# Mutating a minibinder against an archaeal Toprim domain-containing protein

The binder covers a largely helical surface on a Toprim domain-containing protein from Archaea. Two stretches of the target, far apart in sequence, form this site, and a 64-residue minibinder lays its first two helices against them.

Target sequence: MRDPQETLEELEELLGQLREREEDKVILIEGRKDRLALSCLGIGGEILQVQDARGLFGVAEELARTGKEAIILTDWDRKGGHLAQLLRNALKANDVRFDDTIRSRLSMLCKKEIKDIESLPSFISFLVQSAAGG

Starting binder: RREEEEDRLILEAFDALRPLFEAYPEAFLFVARNFDKFTVEEWRELLEIGRRFRERIEERRRRQ

Modelled complex:
Amino acid sequence: MRDPQETLEELEELLGQLREREEDKVILIEGRKDRLALSCLGIGGEILQVQDARGLFGVAEELARTGKEAIILTDWDRKGGHLAQLLRNALKANDVRFDDTIRSRLSMLCKKEIKDIESLPSFISFLVQSAAGG
Amino acid sequence: RREEEEDRLILEAFDALRPLFEAYPEAFLFVARNFDKFTVEEWRELLEIGRRFRERIEERRRRQ
């Protein structure tokens, strides 16, 4: 169906963008284990967990106070999409720049198989194995 | 709190393992495939493996 090597190359490009991001770009994740998965993939730097509405306004205000920008990486299921919309609204209200295109591209590449960052390390291992099929 | 301690261990292990993963992609694939299956003790072992590998590389660079 979809070529595993092509998918892997696109994933590696997106992950590279995250790895090489500037220090003022803060990744916003939903789950505790998403941070662990990003670390597994070599993605460090500032990462903040936002589980629900109680925390998102505080995060947006802190980013505004420190002059930082956001990269929204919540889950690409229904709940994660709702949280992403709430985050976009809060960030706009605080004049904080953000990116949600990486999440969108990850969703397009992966949503039939996985729904979150936490699952990326295992999915990548699967893709490598599939691409090595010969 | 206990989960925080486990998370710190895991994050520290990944940091220590980075040079090993760069040198041996197969090690990365093994860890990635089993990402959610290692015990705390296995993570401690992985951390120590990464530390010994990093120390070995640093020792070699000093001799160069």

The binder's first helix meets target Arg32, Arg35, Leu36, Ser39 and Cys40. Its second helix shares part of that stretch and extends to target Pro121, Ser122 and Val128. All structures and binding effects here are computed estimates that experiments would have to confirm. Each design adds a mutation to the incumbent, the best binder so far, and is judged against it.

## 1. R8E

Engineered into the starting binder, R8E is predicted to loosen binding greatly. Arg8, in the first helix, has no persistent contact with the target, yet with glutamate there the complex cannot be modelled reliably. The contacts do not explain this, though the charge reversal may disturb the binder's already acidic N-terminal region.

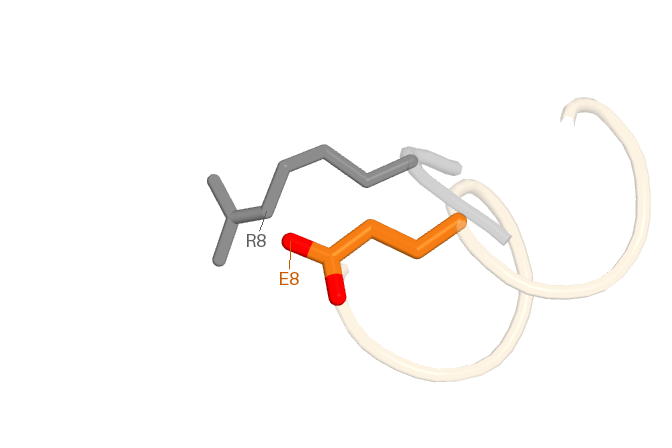
Close-up of R8E, with the old side chain gray and the new one orange; target residues, blue in close-ups, are too distant to appear here. Dashes in these pictures mark polar contacts in a single prediction; the discussion ignores those that don't recur across predictions.

## 2. F14L

For F14L, the prediction is a large improvement on the incumbent. Leucine rests against target Ser39 and Cys40 from the first helix, just as phenylalanine does, while the backbone of binder Ala32 loses a hydrogen bond to target Ser122. The smaller aliphatic side chain may fit this patch more comfortably than a rigid ring. F14L is carried forward.

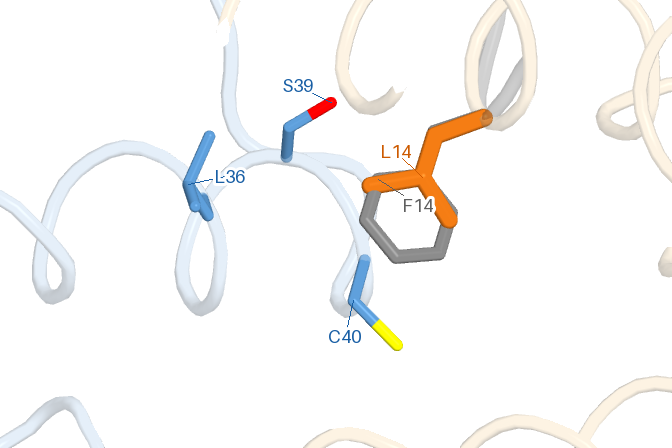
F14L beside target Leu36, Ser39 and Cys40.

## 3. F28W

The short version for F28W: likely no change in predicted binding. Phe28, in the binder's second helix, lies against target Cys40 and Leu41. Tryptophan keeps the Cys40 contact, hydrogen-bonds to that residue's backbone, and exchanges Leu41 for target Ile124. Binder Arg18 also gains a hydrogen bond to target Ser39. The gains and losses apparently cancel, and Phe28 stays.

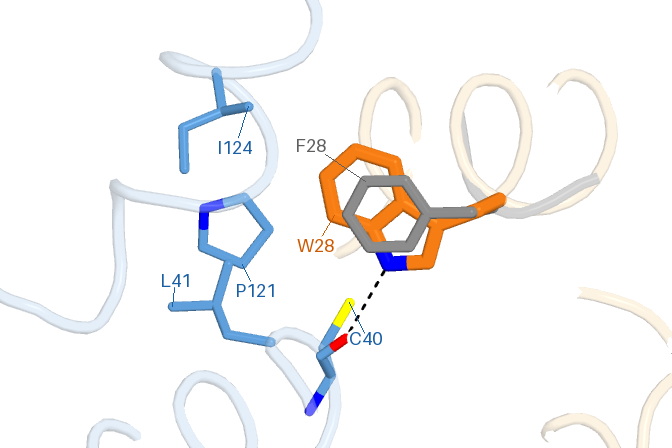
F28W with target Cys40, Leu41, Pro121 and Ile124.

## 4. I10M

Relative to the incumbent, I10M makes the modelled interaction much weaker. Either side chain reaches target Leu36 from the first helix, but with methionine present, binder Asp7 no longer touches that leucine. A long, flexible chain may hold the local packing less firmly than compact, branched isoleucine.

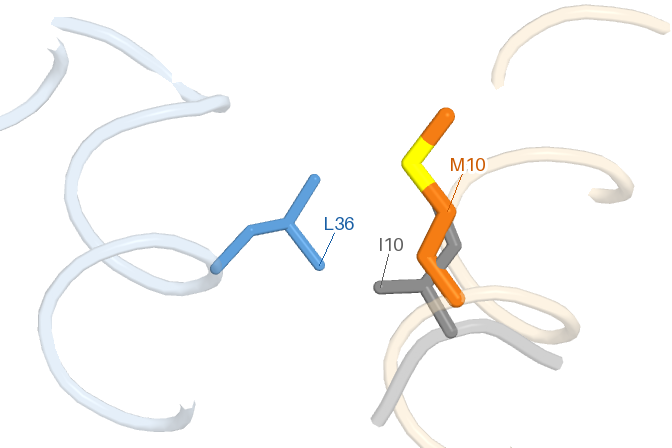
I10M next to target Leu36.

## 5. R33E

Introduced into the binder, R33E leaves the computed affinity about the same. Arg33, in the second helix, only grazes target Ser122 and Ser125. Glutamate does likewise and also brushes target Gln129. Such glancing contact probably explains why either charge is tolerated, and the incumbent keeps Arg33.

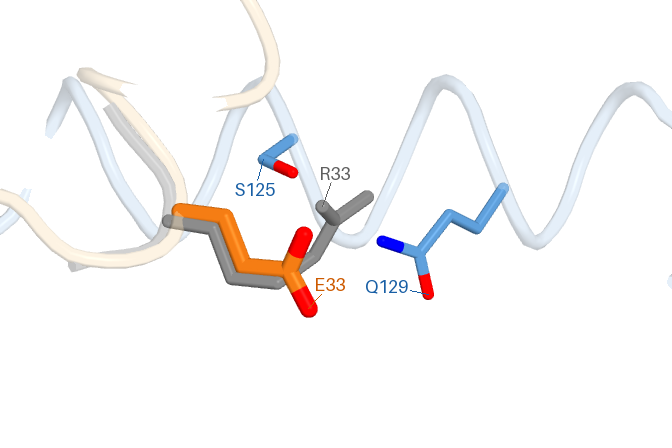
R33E with target Ser125 and Gln129.

## 6. D36G

Built into the incumbent, D36G tightens predicted binding. Neither aspartate nor glycine at this second-helix position makes a lasting contact with the target, so the cause is uncertain. Removing a negative charge may ease repulsion from target Glu118, or glycine may let the backbone relax. The incumbent now carries F14L and D36G.

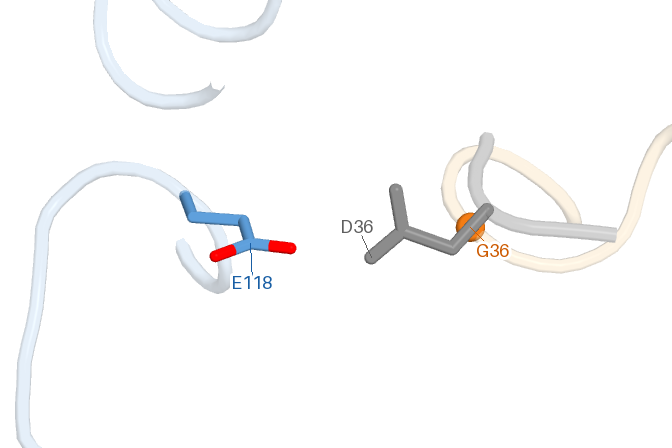
D36G shown with target Glu118.

## 7. F35L

For F35L, the computed result is essentially no change from the incumbent. Phe35, in the binder's second helix, covers target Leu36, Ala37, Cys40 and Pro121. Leucine keeps all but Leu36, and binder Leu29 picks up a contact with target Ser125. A smaller hydrophobic residue seems adequate here, but it offers no advantage and is not adopted.

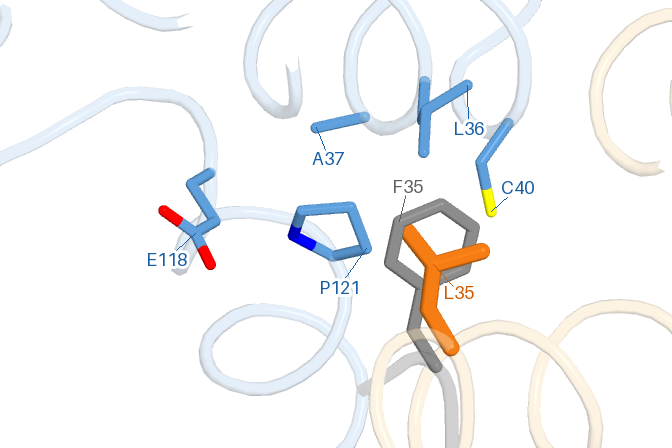
F35L among target Leu36, Ala37, Cys40, Glu118 and Pro121.

## 8. D7S

In short, D7S is expected to bind worse. Asp7, in the binder's first helix, forms a salt bridge with target Arg32 and lies against both it and target Leu36. Serine still touches Arg32 but loses the bridge and the Leu36 contact, and binder Glu3 also stops packing against Arg32. A neutral hydroxyl is probably a poor substitute for a carboxylate beside this arginine.

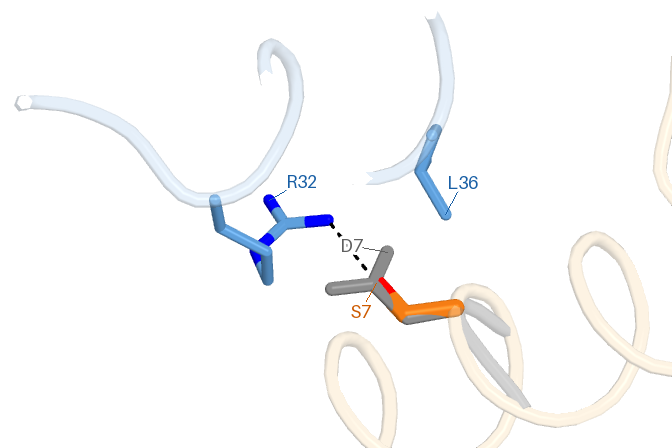
D7S facing target Arg32 and Leu36.

## 9. L11S

Compared with the incumbent, L11S makes the predicted interaction weaker. Leu11, in the binder's first helix, sits against target Arg35 and Leu36, whereas serine only skims Leu36. The short polar side chain presumably leaves uncovered the nonpolar surface offered by the leucine and the arginine's stem.

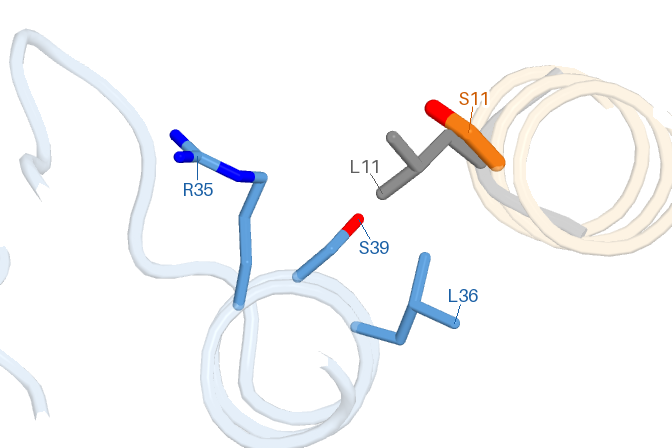
L11S with target Arg35, Leu36 and Ser39.

## 10. D7V

Placed in the binder, D7V severely compromises the computed affinity. Valine stays in contact with target Arg32 but cannot form aspartate's salt bridge, and despite being hydrophobic it loses the contact with target Leu36. Its branching close to the backbone, generally unfavorable in a helix, may add to the cost.

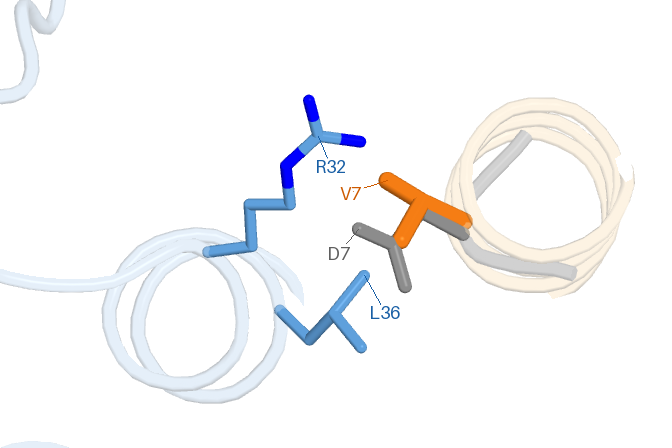
D7V beside target Arg32 and Leu36.

## 11. L14F

Engineered into the incumbent, the reversion L14F sharply loosens modelled binding. Phenylalanine meets the same target residues as leucine, Ser39 and Cys40, and the hydrogen bond lost in design 2, from the backbone of binder Ala32 to target Ser122, returns. The preference for leucine therefore holds with Gly36 in the binder, and side-chain fit seems to matter more than that bond.

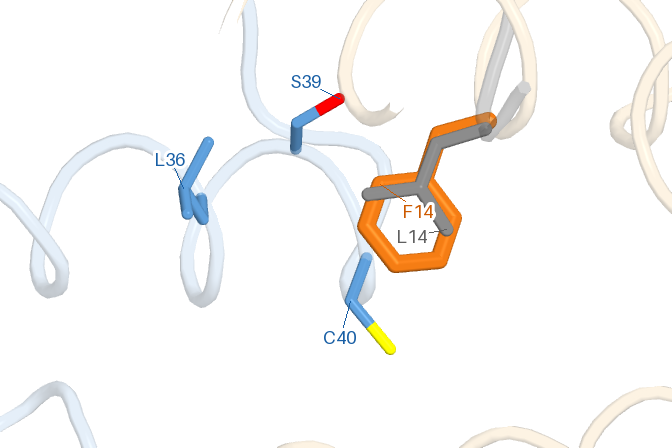
L14F with target Leu36, Ser39 and Cys40.

## 12. A32G

For A32G, the prediction is a regression from the incumbent. Ala32, in the binder's second helix, nestles against target Pro121 and has a separate, backbone-to-backbone hydrogen bond with target Ser122. Glycine keeps this bond but loses the proline contact. Target Ser125 gains packing from binder Leu29 and a hydrogen bond from the backbone of binder Arg33, apparently too little to offset the missing methyl group.

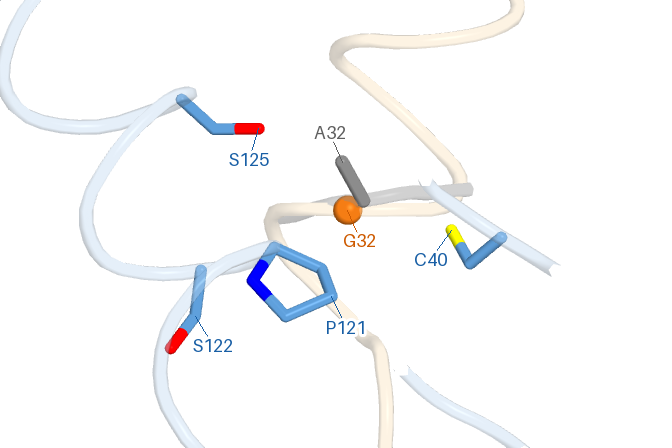
A32G with target Cys40, Pro121, Ser122 and Ser125.

## 13. F28I

The short version for F28I: likely much worse binding, by prediction. Binder Phe28 rests on target Cys40 and Leu41, but the isoleucine variant has no dependable modelled placement, so its contacts are unknown. Since tryptophan is tolerated in design 3, the position may need the reach and flat face of an aromatic ring.

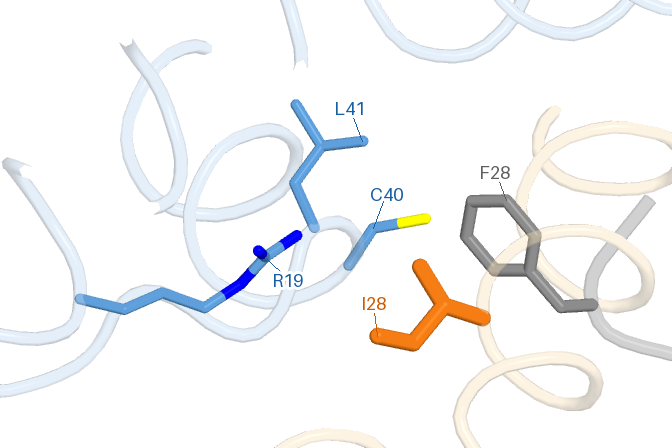
F28I shown with target Arg19, Cys40 and Leu41.

## 14. L14H

Relative to the incumbent, L14H makes the computed interaction far weaker. Binder Leu14 lies on target Ser39 and Cys40, while histidine yields no trustworthy arrangement of the complex. Both histidine and phenylalanine fare poorly against leucine, suggesting that rings fit badly here, and histidine's polarity may be a further burden.

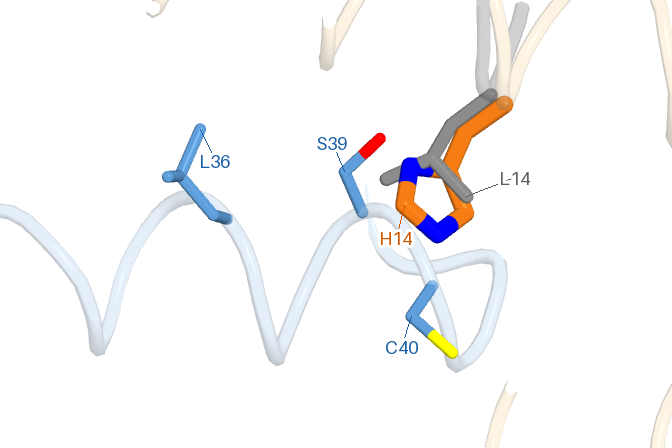
L14H shown with target Leu36, Ser39 and Cys40.

## 15. I10N

Introduced into the binder, I10N gives a greatly reduced predicted affinity. Asparagine touches target Leu36 as isoleucine does, but an amide is probably a poor partner for that nonpolar side chain. The main-chain hydrogen bond between binder Ala32 and target Ser122 also disappears. Together with I10M, this suggests that both shape and hydrophobicity matter at this position.

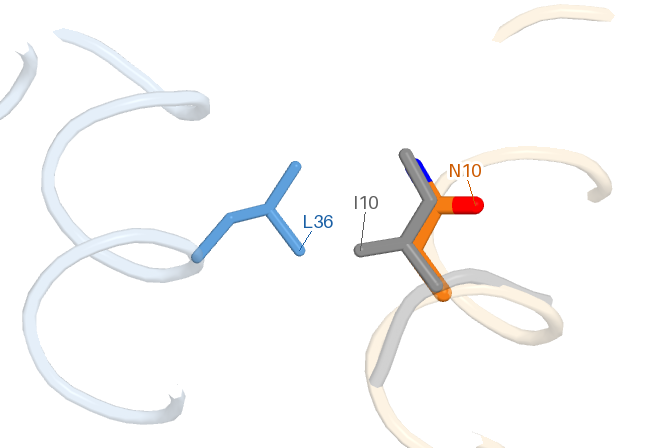
I10N next to target Leu36.

## 16. D7M

Built into the incumbent, D7M is expected to loosen binding. Methionine preserves aspartate's packing against target Arg32 and Leu36 but forms no salt bridge. Because the other contacts survive, this is the clearest indication that the negative charge itself contributes.

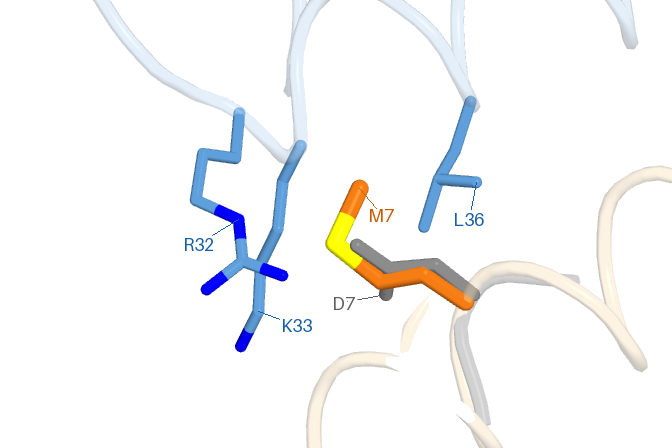
D7M with target Arg32, Lys33 and Leu36.

## 17. D7A

For D7A, the modelled result is a large regression. Alanine still touches target Arg32, but the salt bridge and the contact with target Leu36 are gone, as is binder Glu3's packing against Arg32. Loss of the charge pair is again the likely cause. Serine changes the same contacts at a smaller cost, a difference they leave unexplained.

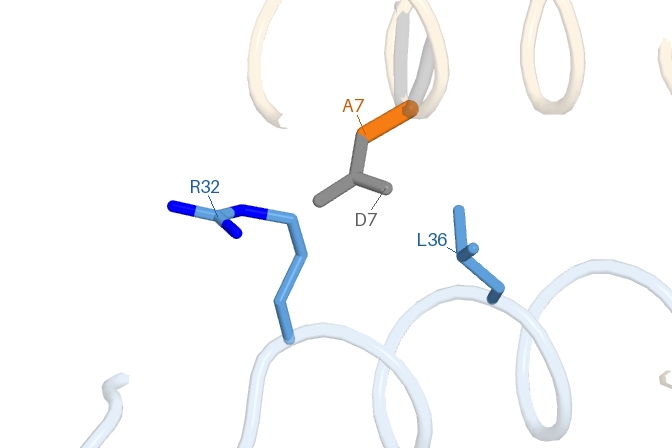
D7A facing target Arg32 and Leu36.

## 18. A32Q

In short, A32Q is predicted to bind far worse. Glutamine retains alanine's contact with target Pro121 but loses the main-chain hydrogen bond with target Ser122, and binder Phe28 comes away from target Leu41. The longer side chain may wedge the second helix off the surface.

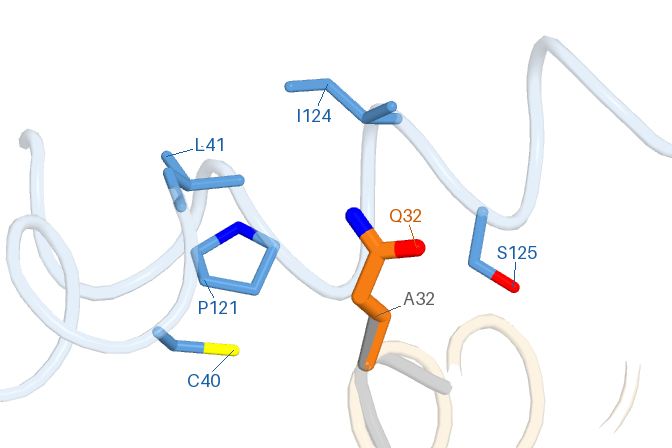
A32Q among target Cys40, Leu41, Pro121, Ile124 and Ser125.

## The final binder

The best design overall is design 6, which combines F14L and D36G. Its predicted binding is far better than that of the starting binder, and its interface is modelled with confidence.

Final sequence: RREEEEDRLILEALDALRPLFEAYPEAFLFVARNFGKFTVEEWRELLEIGRRFRERIEERRRRQ

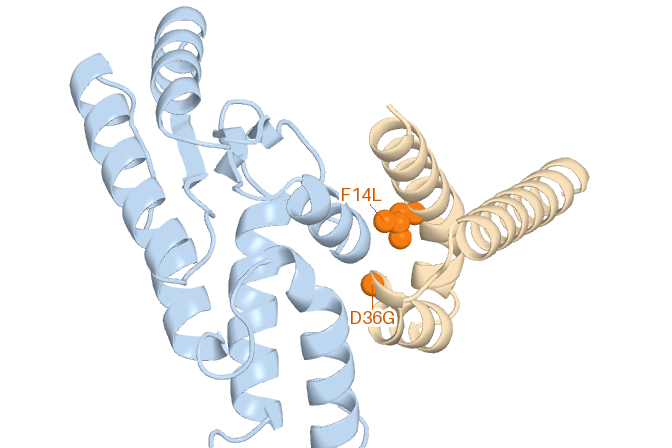
The whole final complex, with the target pale blue, the binder pale orange and the mutations F14L and D36G as orange spheres.

## What this target wants from a binder

On the binder's first helix, the predictions favor acidic residues opposite target Arg32, followed by branched aliphatic ones. Glu3 and Asp7 both form salt bridges with that arginine in the final model, and every neutral replacement tried for Asp7 is a loss. Binder Ile10 and Leu11 cover target Leu36, with polar residues disfavored at both positions and methionine at position 10. Over target Ser39 and Cys40, binder Leu14 is strongly preferred to phenylalanine or histidine.

On the binder's second helix, the predictions favor an aromatic residue over isoleucine at position 28, against target Cys40. Position 32 suits alanine, which reaches target Pro121 while allowing the backbone bond to target Ser122; glycine appears too small and glutamine too large. Position 35 accepts phenylalanine or leucine, and position 33 either charge. Binder Arg18 and Leu29 also contact the target, at Ser39 and Val128 respectively, but their preferences are untested.

Outside the direct contacts, the predictions favor glycine over aspartate at binder position 36 and argue strongly against replacing binder Arg8 with glutamate.